Engineer: A leucine on the N-terminal tail of our target, NifX from Rhodobacter capsulatus, sits amid the site covered by an 88-residue minibinder.

The target is: MSRTLRLVEPAGPAPGEKPLRVAIASNDLENLDAHFGSARQIAVYEVWKTGARFVEVHQFSSATDQKGRHDELEDRIGPKLEALSGCTLVFALAVGGPSAARMVRAGMHPIKRKEPEPISAVIEQVQVMLNGTPPPFLRKVLGTWEKPDFTADFEEEEV

The starting binder is: SISPDVREDILEQIIELAKKGTGLTPTIESDNKEYIREFVRYLGERLGVDLPAEIDENNTSTVKLPLYVLLRAARVAEEDLAKIRAAQ

Predicted structure:
């Protein structure tokens, strides 16, 4: 019997609630602590109004990124963007303009923070957005999942 | 002071717990207080984290921890498990 360690009744999303996939550049898995282009790890969480869960961590080779590499920024960025397929938000300390443009085209919204901060604080910020009035980019994503089919179709043009 | 089989089992369980949906401060429980003690000891030894456990002699023992600690524990548990299996 291998059930000797258990999570106490893990809370899930409410019925019909779709979690938001959030990517966080985090080399230490405690903090948002990395630039997107040079991050060695990017953690993915699913976040909903009252909770969150870890999904996966992606590891990337970046040992020579800042010290002498002459490669195109897109070469390192392409694999990261592919790995993050399905994420809506991407948190990093820095995101280059070309990388940010590629993210937006792929349906991902880069969010920069100036200082390292705990992943828990990042997740709480997302939850504040979800529990309040989401910004327009999130309303588009969330709007397709929030309303009954017959009323949602007639109200999508409001904002 | 745990057998190698029990240590491997705990490492596997830590990895599986980290895959479950959970909040930002998960609570881990066990009916076997020695598993909670060993979990906390592993966190101390591998991560330098000192967490108080609520040990219950007659019922379920628990420990509450930040989510990042659980995620970090799972990562080092994967490394330790890989070393154990490579030595076999």
């Amino acid at each position: 019997m291998s059930r000797t360690l258990r999570l106490v009744e893990p809370a899930g999303p409410a019925p019909g609630e779709k979690p938001l996939r959030v990517a966080i550049a985090s080399n230490d898995l405690e903090n948002l602590d990395a630039h997107f282009g040079s991050a060695r790890q990017i953690a993915v969480y699913e976040v909903w109004k009252t909770g969150a869960r870890f999904v996966e961590v992606h590891q990337f080779s970046s040992a020579t990124d800042q010290k002498g590499r002459h490669d195109e920024l897109e070469d390192r960025i392409g694999p990261k963007l592919e790995a993050l397929s399905g994420c809506t938000l991407v948190f990093a300390l820095a995101v280059g303009g070309p990388s940010a443009a590629r993210m937006v085209r792929a349906g991902m919204h880069p969010i920069k923070r100036k200082e390292p901060e705990p992943i828990s604080a990042v997740i709480e910020q997302v939850q504040v957005m979800l529990n309040g009035t989401p910004p327009p980019f999130l309303r588009k994503v969330l709007g397709t999942w929030e309303k009954p089919d017959f009323t949602a179709d007639f109200e999508e043009e409001e904002v | 002071s745990i057998s190698p089989d029990v240590r491997e089992d705990i490492l596997e369980q830590i990895i599986e717990l980290a895959k479950k949906g959970t909040g930002l401060t998960p609570t881990i429980e066990s009916d076997n207080k020695e598993y909670i003690r060993e979990f906390v000891r592993y966190l101390g030894e591998r991560l330098g984290v000192d967490l108080p456990a609520e040990i219950d002699e007659n019922n379920t023992s628990t420990v509450k921890l930040p989510l990042y600690v659980l995620l970090r524990a799972a990562r080092v548990a994967e490394e330790d498990l890989a070393k154990i299996r490579a030595a076999q």

Analyst: All structures and outcomes here are computed, and none is measured. That leucine, target Leu5, meets the binder's first two helices and first strand. Each design is compared with the template, the best so far. Residues are the binder's unless marked as the target's.

Engineer: What do Q13W, L24Q and I36Y do together?

Analyst: Their predicted effect is negative. Gln13 in the first helix normally hydrogen-bonds to the tail's backbone, loop residue Leu24 rests against target Ile123, and Ile36 grazes target Leu5. The variant has no reliable placement, so the cause is unresolved.

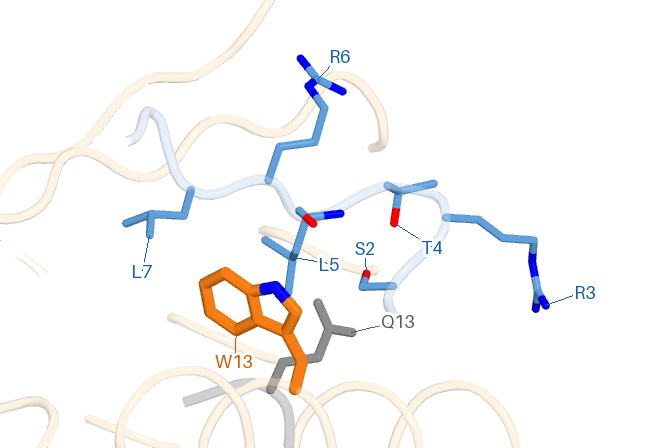
Q13W beside target Ser2 through Leu7, with the old side chain gray, the new one orange and target residues blue. Only one of the repeated predictions is pictured each time, with dashes for its possible hydrogen bonds; only those that persist from model to model count as bonds in the text.

Engineer: And Y42R with Y68R?

Analyst: Strongly negative, by prediction. Tyr68 in the third helix lies against target Glu30, while Tyr42 has no lasting partner. Arginine might seem suited to a glutamate, but no convincing complex emerges.

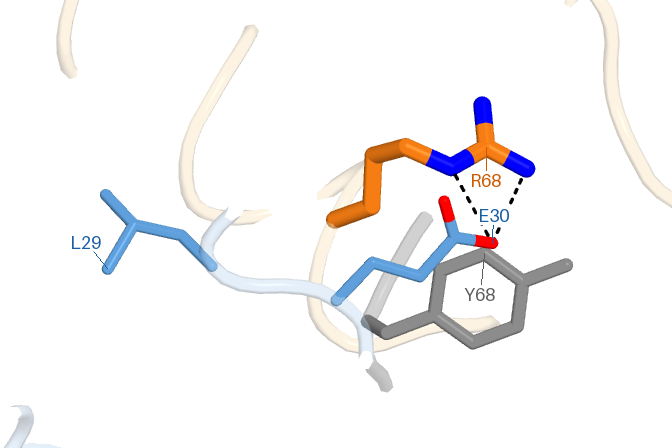
Y68R with target Leu29 and Glu30.

Engineer: What about Y68V?

Analyst: The predicted effect is probably negative. Valine still touches target Glu30 and adds target Ile119, but may replace a broad ring poorly.

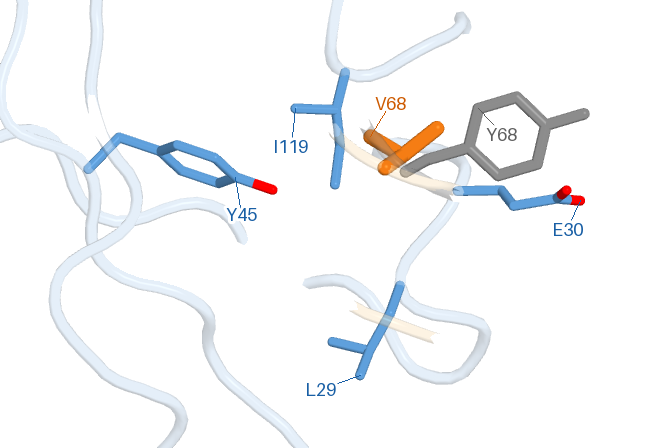
Y68V among target Leu29, Glu30, Tyr45 and Ile119.

Engineer: How do Q13V, G23Y and T27V fare?

Analyst: They probably have a negative predicted effect. Tyr23 reaches from its loop to target Pro10 and Trp48, and Val27 preserves strand pairing, but Val13 cannot make glutamine's side-chain hydrogen bonds. The binder also shifts, drawing Leu17 off target Leu5 and Arg6.

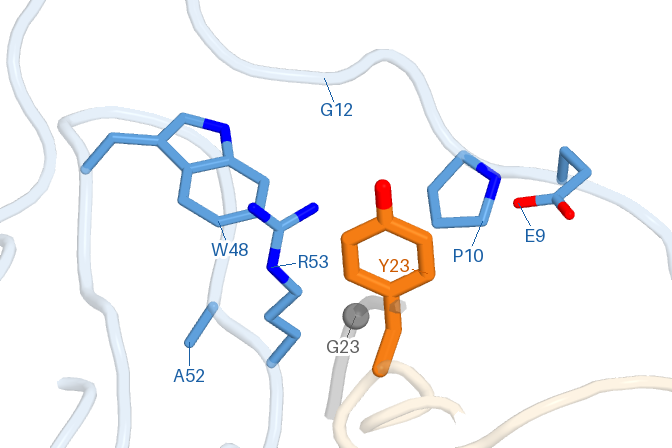
G23Y near target Pro10, Trp48, Ala52 and Arg53.

Engineer: And Q13I, E29N and R75K?

Analyst: The prediction is negative, with no dependable arrangement. The swaps remove Gln13's amide, the Glu29 charge that pairs with target Arg6, and the arginine lying against target Leu29. Any could matter.

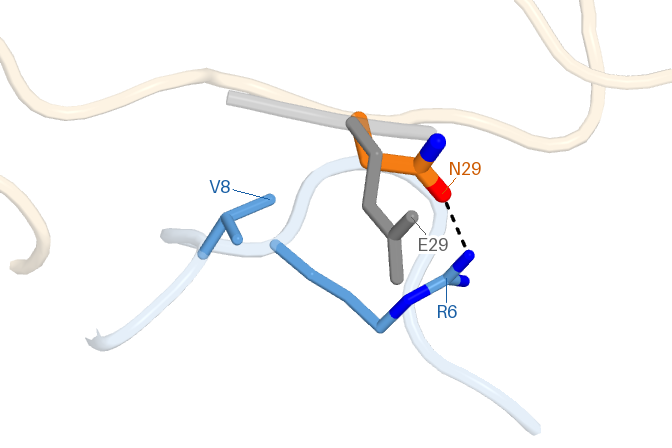
E29N beside target Arg6 and Val8.

Engineer: What does T27I do?

Analyst: Its predicted effect is positive, making this the template. Both residues pair backbones with target Val8 and pack against it. Isoleucine may suit that nonpolar neighbour, though the contacts don't explain the gain.

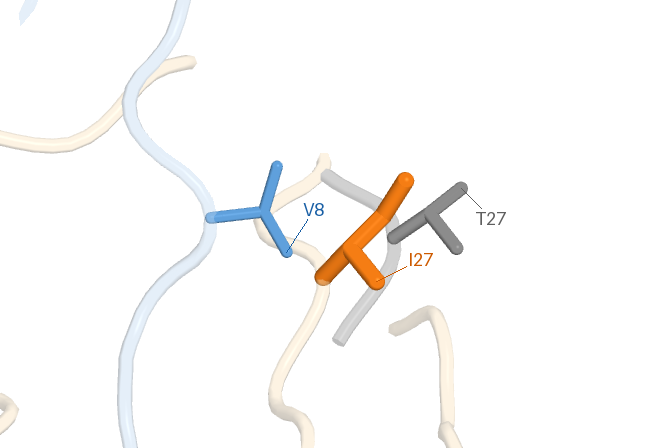
T27I next to target Val8.

Engineer: What about G21A with I27T?

Analyst: Together they have a negative predicted effect. Loop residue Ala21 meets target Leu7, but Thr22 leaves it, and Asp31 loses its salt bridge to target Arg6. Undoing the isoleucine may contribute.

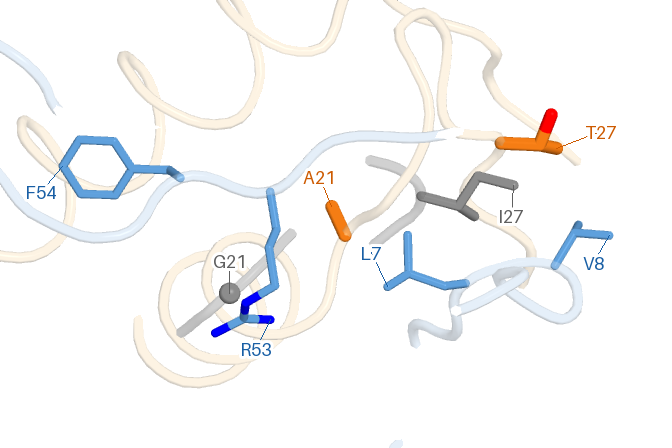
I27T and G21A with target Leu7, Val8, Arg53 and Phe54.

Engineer: And G21A, G23A and I27T?

Analyst: The predicted effect is strongly positive, and all three enter the template. Only G23A separates this from the previous design, so it earns the credit in this background. Alanine settles against target Pro10, which glycine only brushes, and may also stiffen the loop.

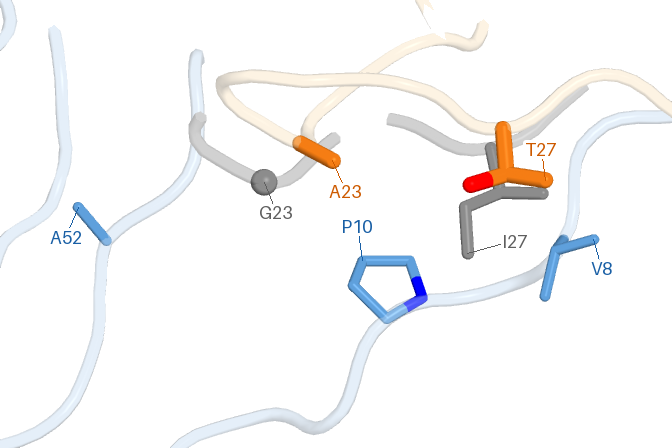
I27T and G23A with target Val8, Pro10 and Ala52.

Engineer: How about T60E with Y68K?

Analyst: A large negative effect is predicted, and the binder's placement becomes uncertain. In the template, Thr60 skims target Arg6, while Tyr68 covers target Leu29 and hydrogen-bonds to target Glu30. Flexible lysine may be a poor substitute for that ring.

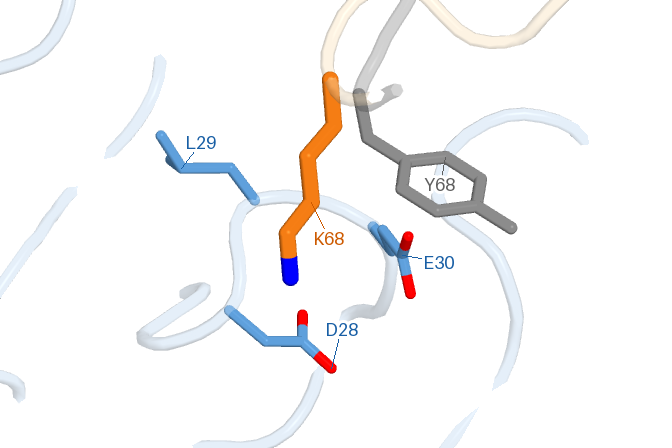
Y68K near target Asp28, Leu29 and Glu30.

Engineer: What happens with L24S?

Analyst: The predicted effect is strongly negative. Leu24 nestles among target Tyr45, Ala52 and Ile123, and with serine no trustworthy complex appears. A small polar side chain presumably leaves that hydrophobic patch unfilled.

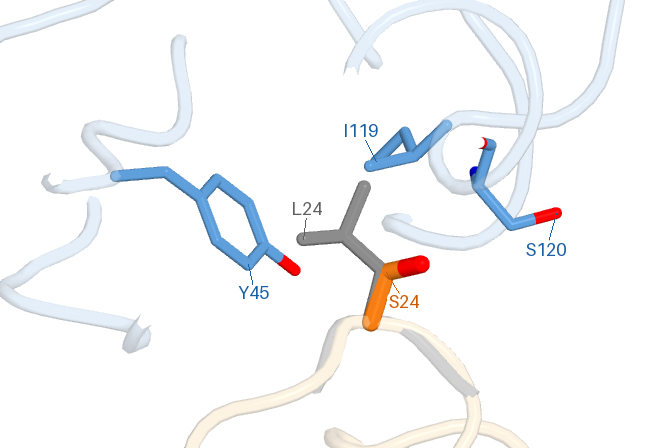
L24S with target Tyr45, Ile119 and Ser120, the old binder overlaid on the new pose.

Engineer: And T60E alone?

Analyst: Probably negative, in the prediction. Glu60 forms a salt bridge from its loop to target Arg6, but Asp31 loses its own, suggesting a mere exchange of partners. This milder result points to Y68K as the larger problem in the earlier pair.

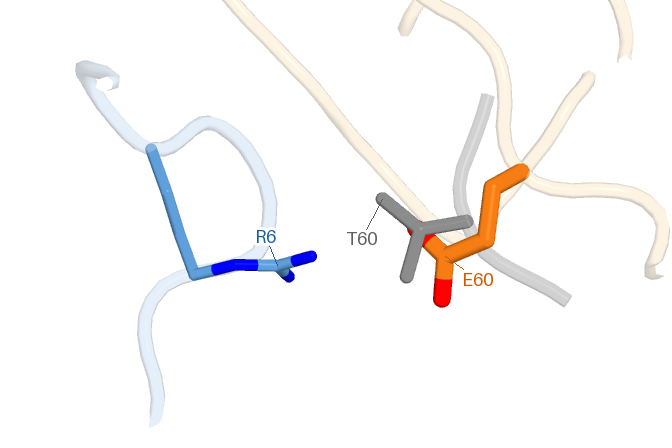
T60E beside target Arg6.

Engineer: What does T27A do?

Analyst: The predicted effect is neutral, and Thr27 stays. Alanine keeps both the packing and the backbone hydrogen bond with target Val8, the latter needing no particular side chain.

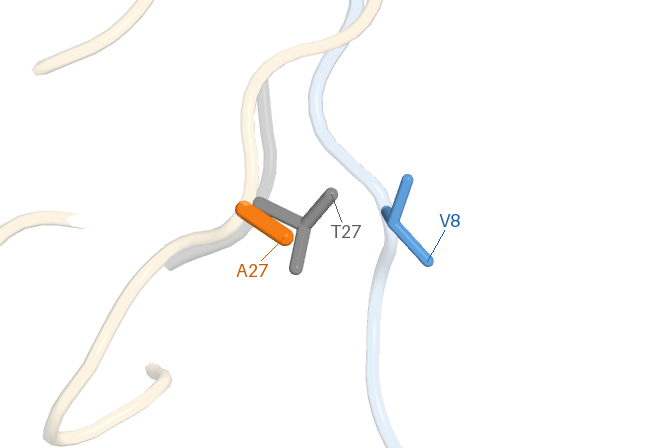
T27A next to target Val8.

Engineer: How does Y68H fare?

Analyst: It comes out neutral, leaving the template unchanged. Histidine gives up the hydrogen bond to target Glu30 yet still lies against it and target Leu29. A flat ring therefore seems more important than tyrosine's hydroxyl.

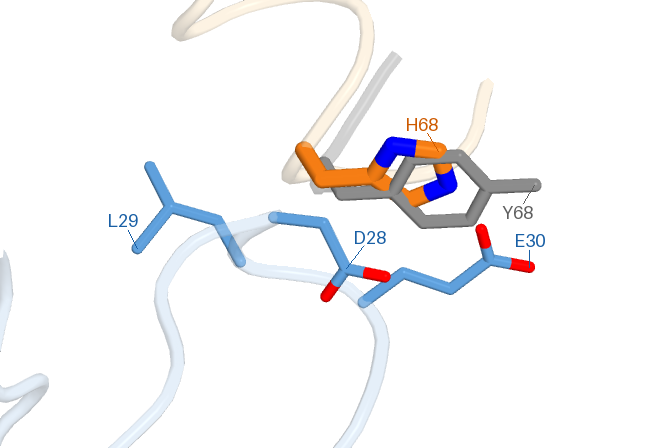
Y68H near target Asp28, Leu29 and Glu30.

Engineer: What about Q13W, D31Q and Y35Q?

Analyst: Their predicted effect is strongly negative. Trp13 forfeits hydrogen bonds to the tail's backbone, and Gln31 loses the salt bridge to target Arg6. In the second helix, Gln35 trades tyrosine's hold on target Arg3 for hydrogen bonds to target Ser2 and Thr4, apparently too little compensation.

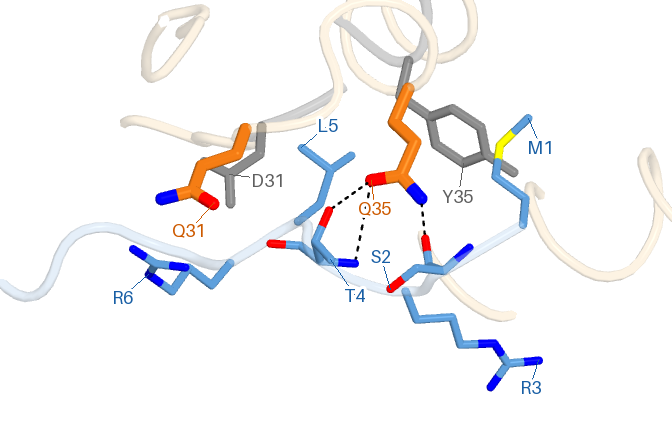
Y35Q and D31Q along target Met1 through Arg6.

Engineer: And T22D with T27I?

Analyst: The pair is predicted to be negative. Asp22 adds a salt bridge to target Arg53, and both positions keep their backbone bonds. However, Lys20 approaches the similarly charged target Arg3, and Asn32 releases target Ser2, which may outweigh the gain.

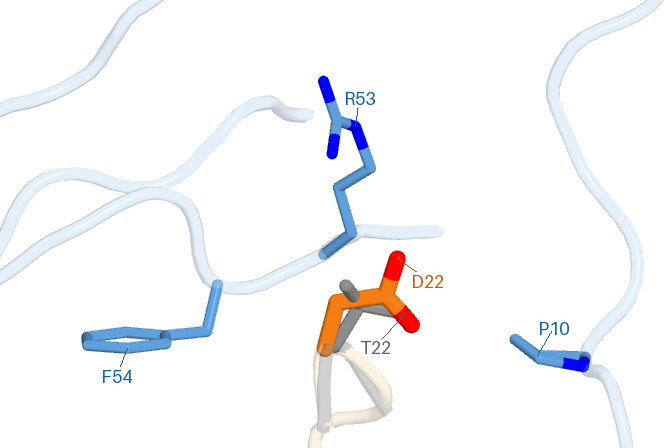
T22D with target Pro10, Arg53 and Phe54.

Engineer: How about Y35A with F39E?

Analyst: Here the predicted effect is large and negative. Alanine loses tyrosine's contacts with target Arg3 and Leu5, while glutamate puts a charge where phenylalanine meets that leucine. Both plausibly spoil its nonpolar cover, though neither swap is isolated.

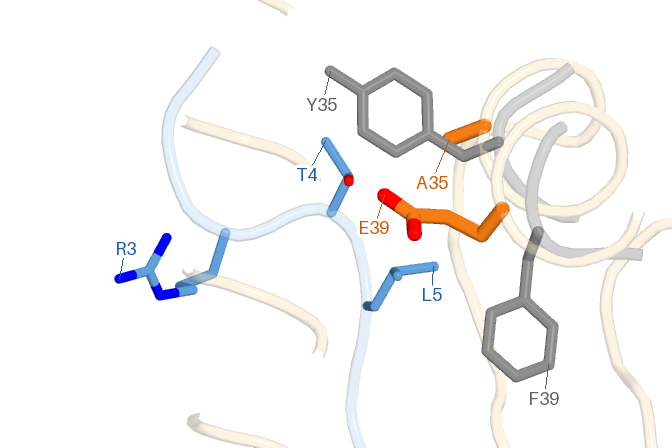
Y35A and F39E beside target Arg3, Thr4 and Leu5.

Engineer: What do Q13N and E38D do?

Analyst: The predicted effect is positive, and both join the template. The shorter Asn13 keeps the hydrogen bond to target Leu5's backbone and now packs against that residue, while Val6 and Asp9 meet target Arg3. Position 38 has no persistent target contact either way, but its contribution cannot be excluded.

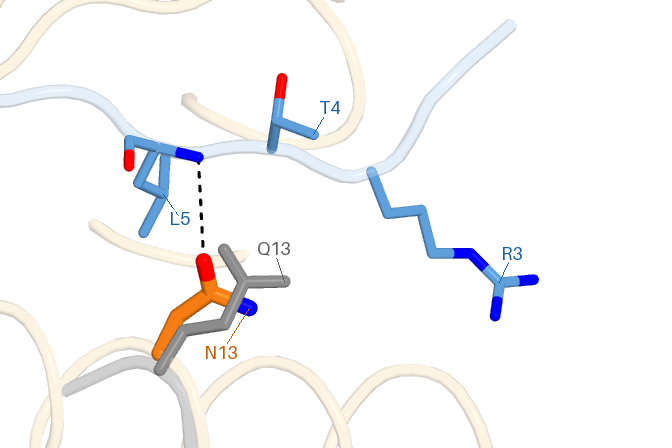
Q13N beside target Arg3, Thr4 and Leu5.

Engineer: Which design is best overall?

Analyst: That one, carrying Q13N, G21A, G23A and E38D. Its predicted effect relative to the start is strongly positive, and its interface is modelled with confidence.

Its sequence is: SISPDVREDILENIIELAKKATALTPTIESDNKEYIRDFVRYLGERLGVDLPAEIDENNTSTVKLPLYVLLRAARVAEEDLAKIRAAQ

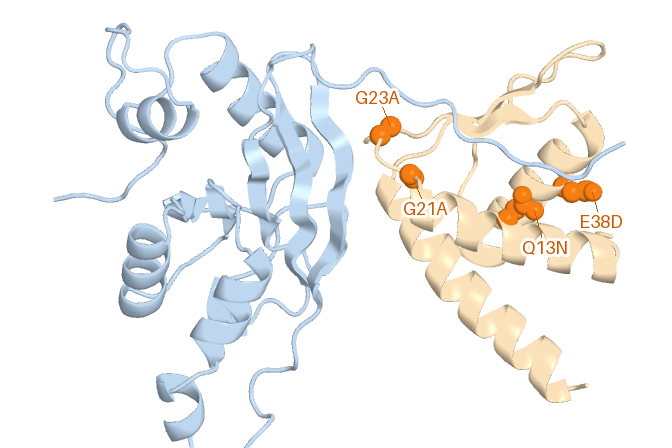
The whole final complex, with the target pale blue, the binder pale orange and side chains that differ from the start as orange spheres.

Engineer: So what does this target want from a binder?

Analyst: The predictions favor holding the tail by both backbone and side chains. That means an amide at position 13, with Leu17, Ile28, Tyr35 and Phe39 surrounding target Leu5. Positions 27 and 29 pair backbones with the tail, the former accepting threonine, alanine or, in some backgrounds, isoleucine. Acidic Glu29 and Asp31 complement target Arg6, as Asp5 and Asp9 do target Arg3.

Beyond that, they favor alanine at 23, hydrophobic leucine at 24 and an aromatic ring at 68, with Leu67 and Leu71 against target Phe54. They disfavor a small polar residue at 24, and designs that strip the aromatics around target Leu5, remove the amide at 13 or put a long cation at 68. An added salt bridge does not by itself promise a better design.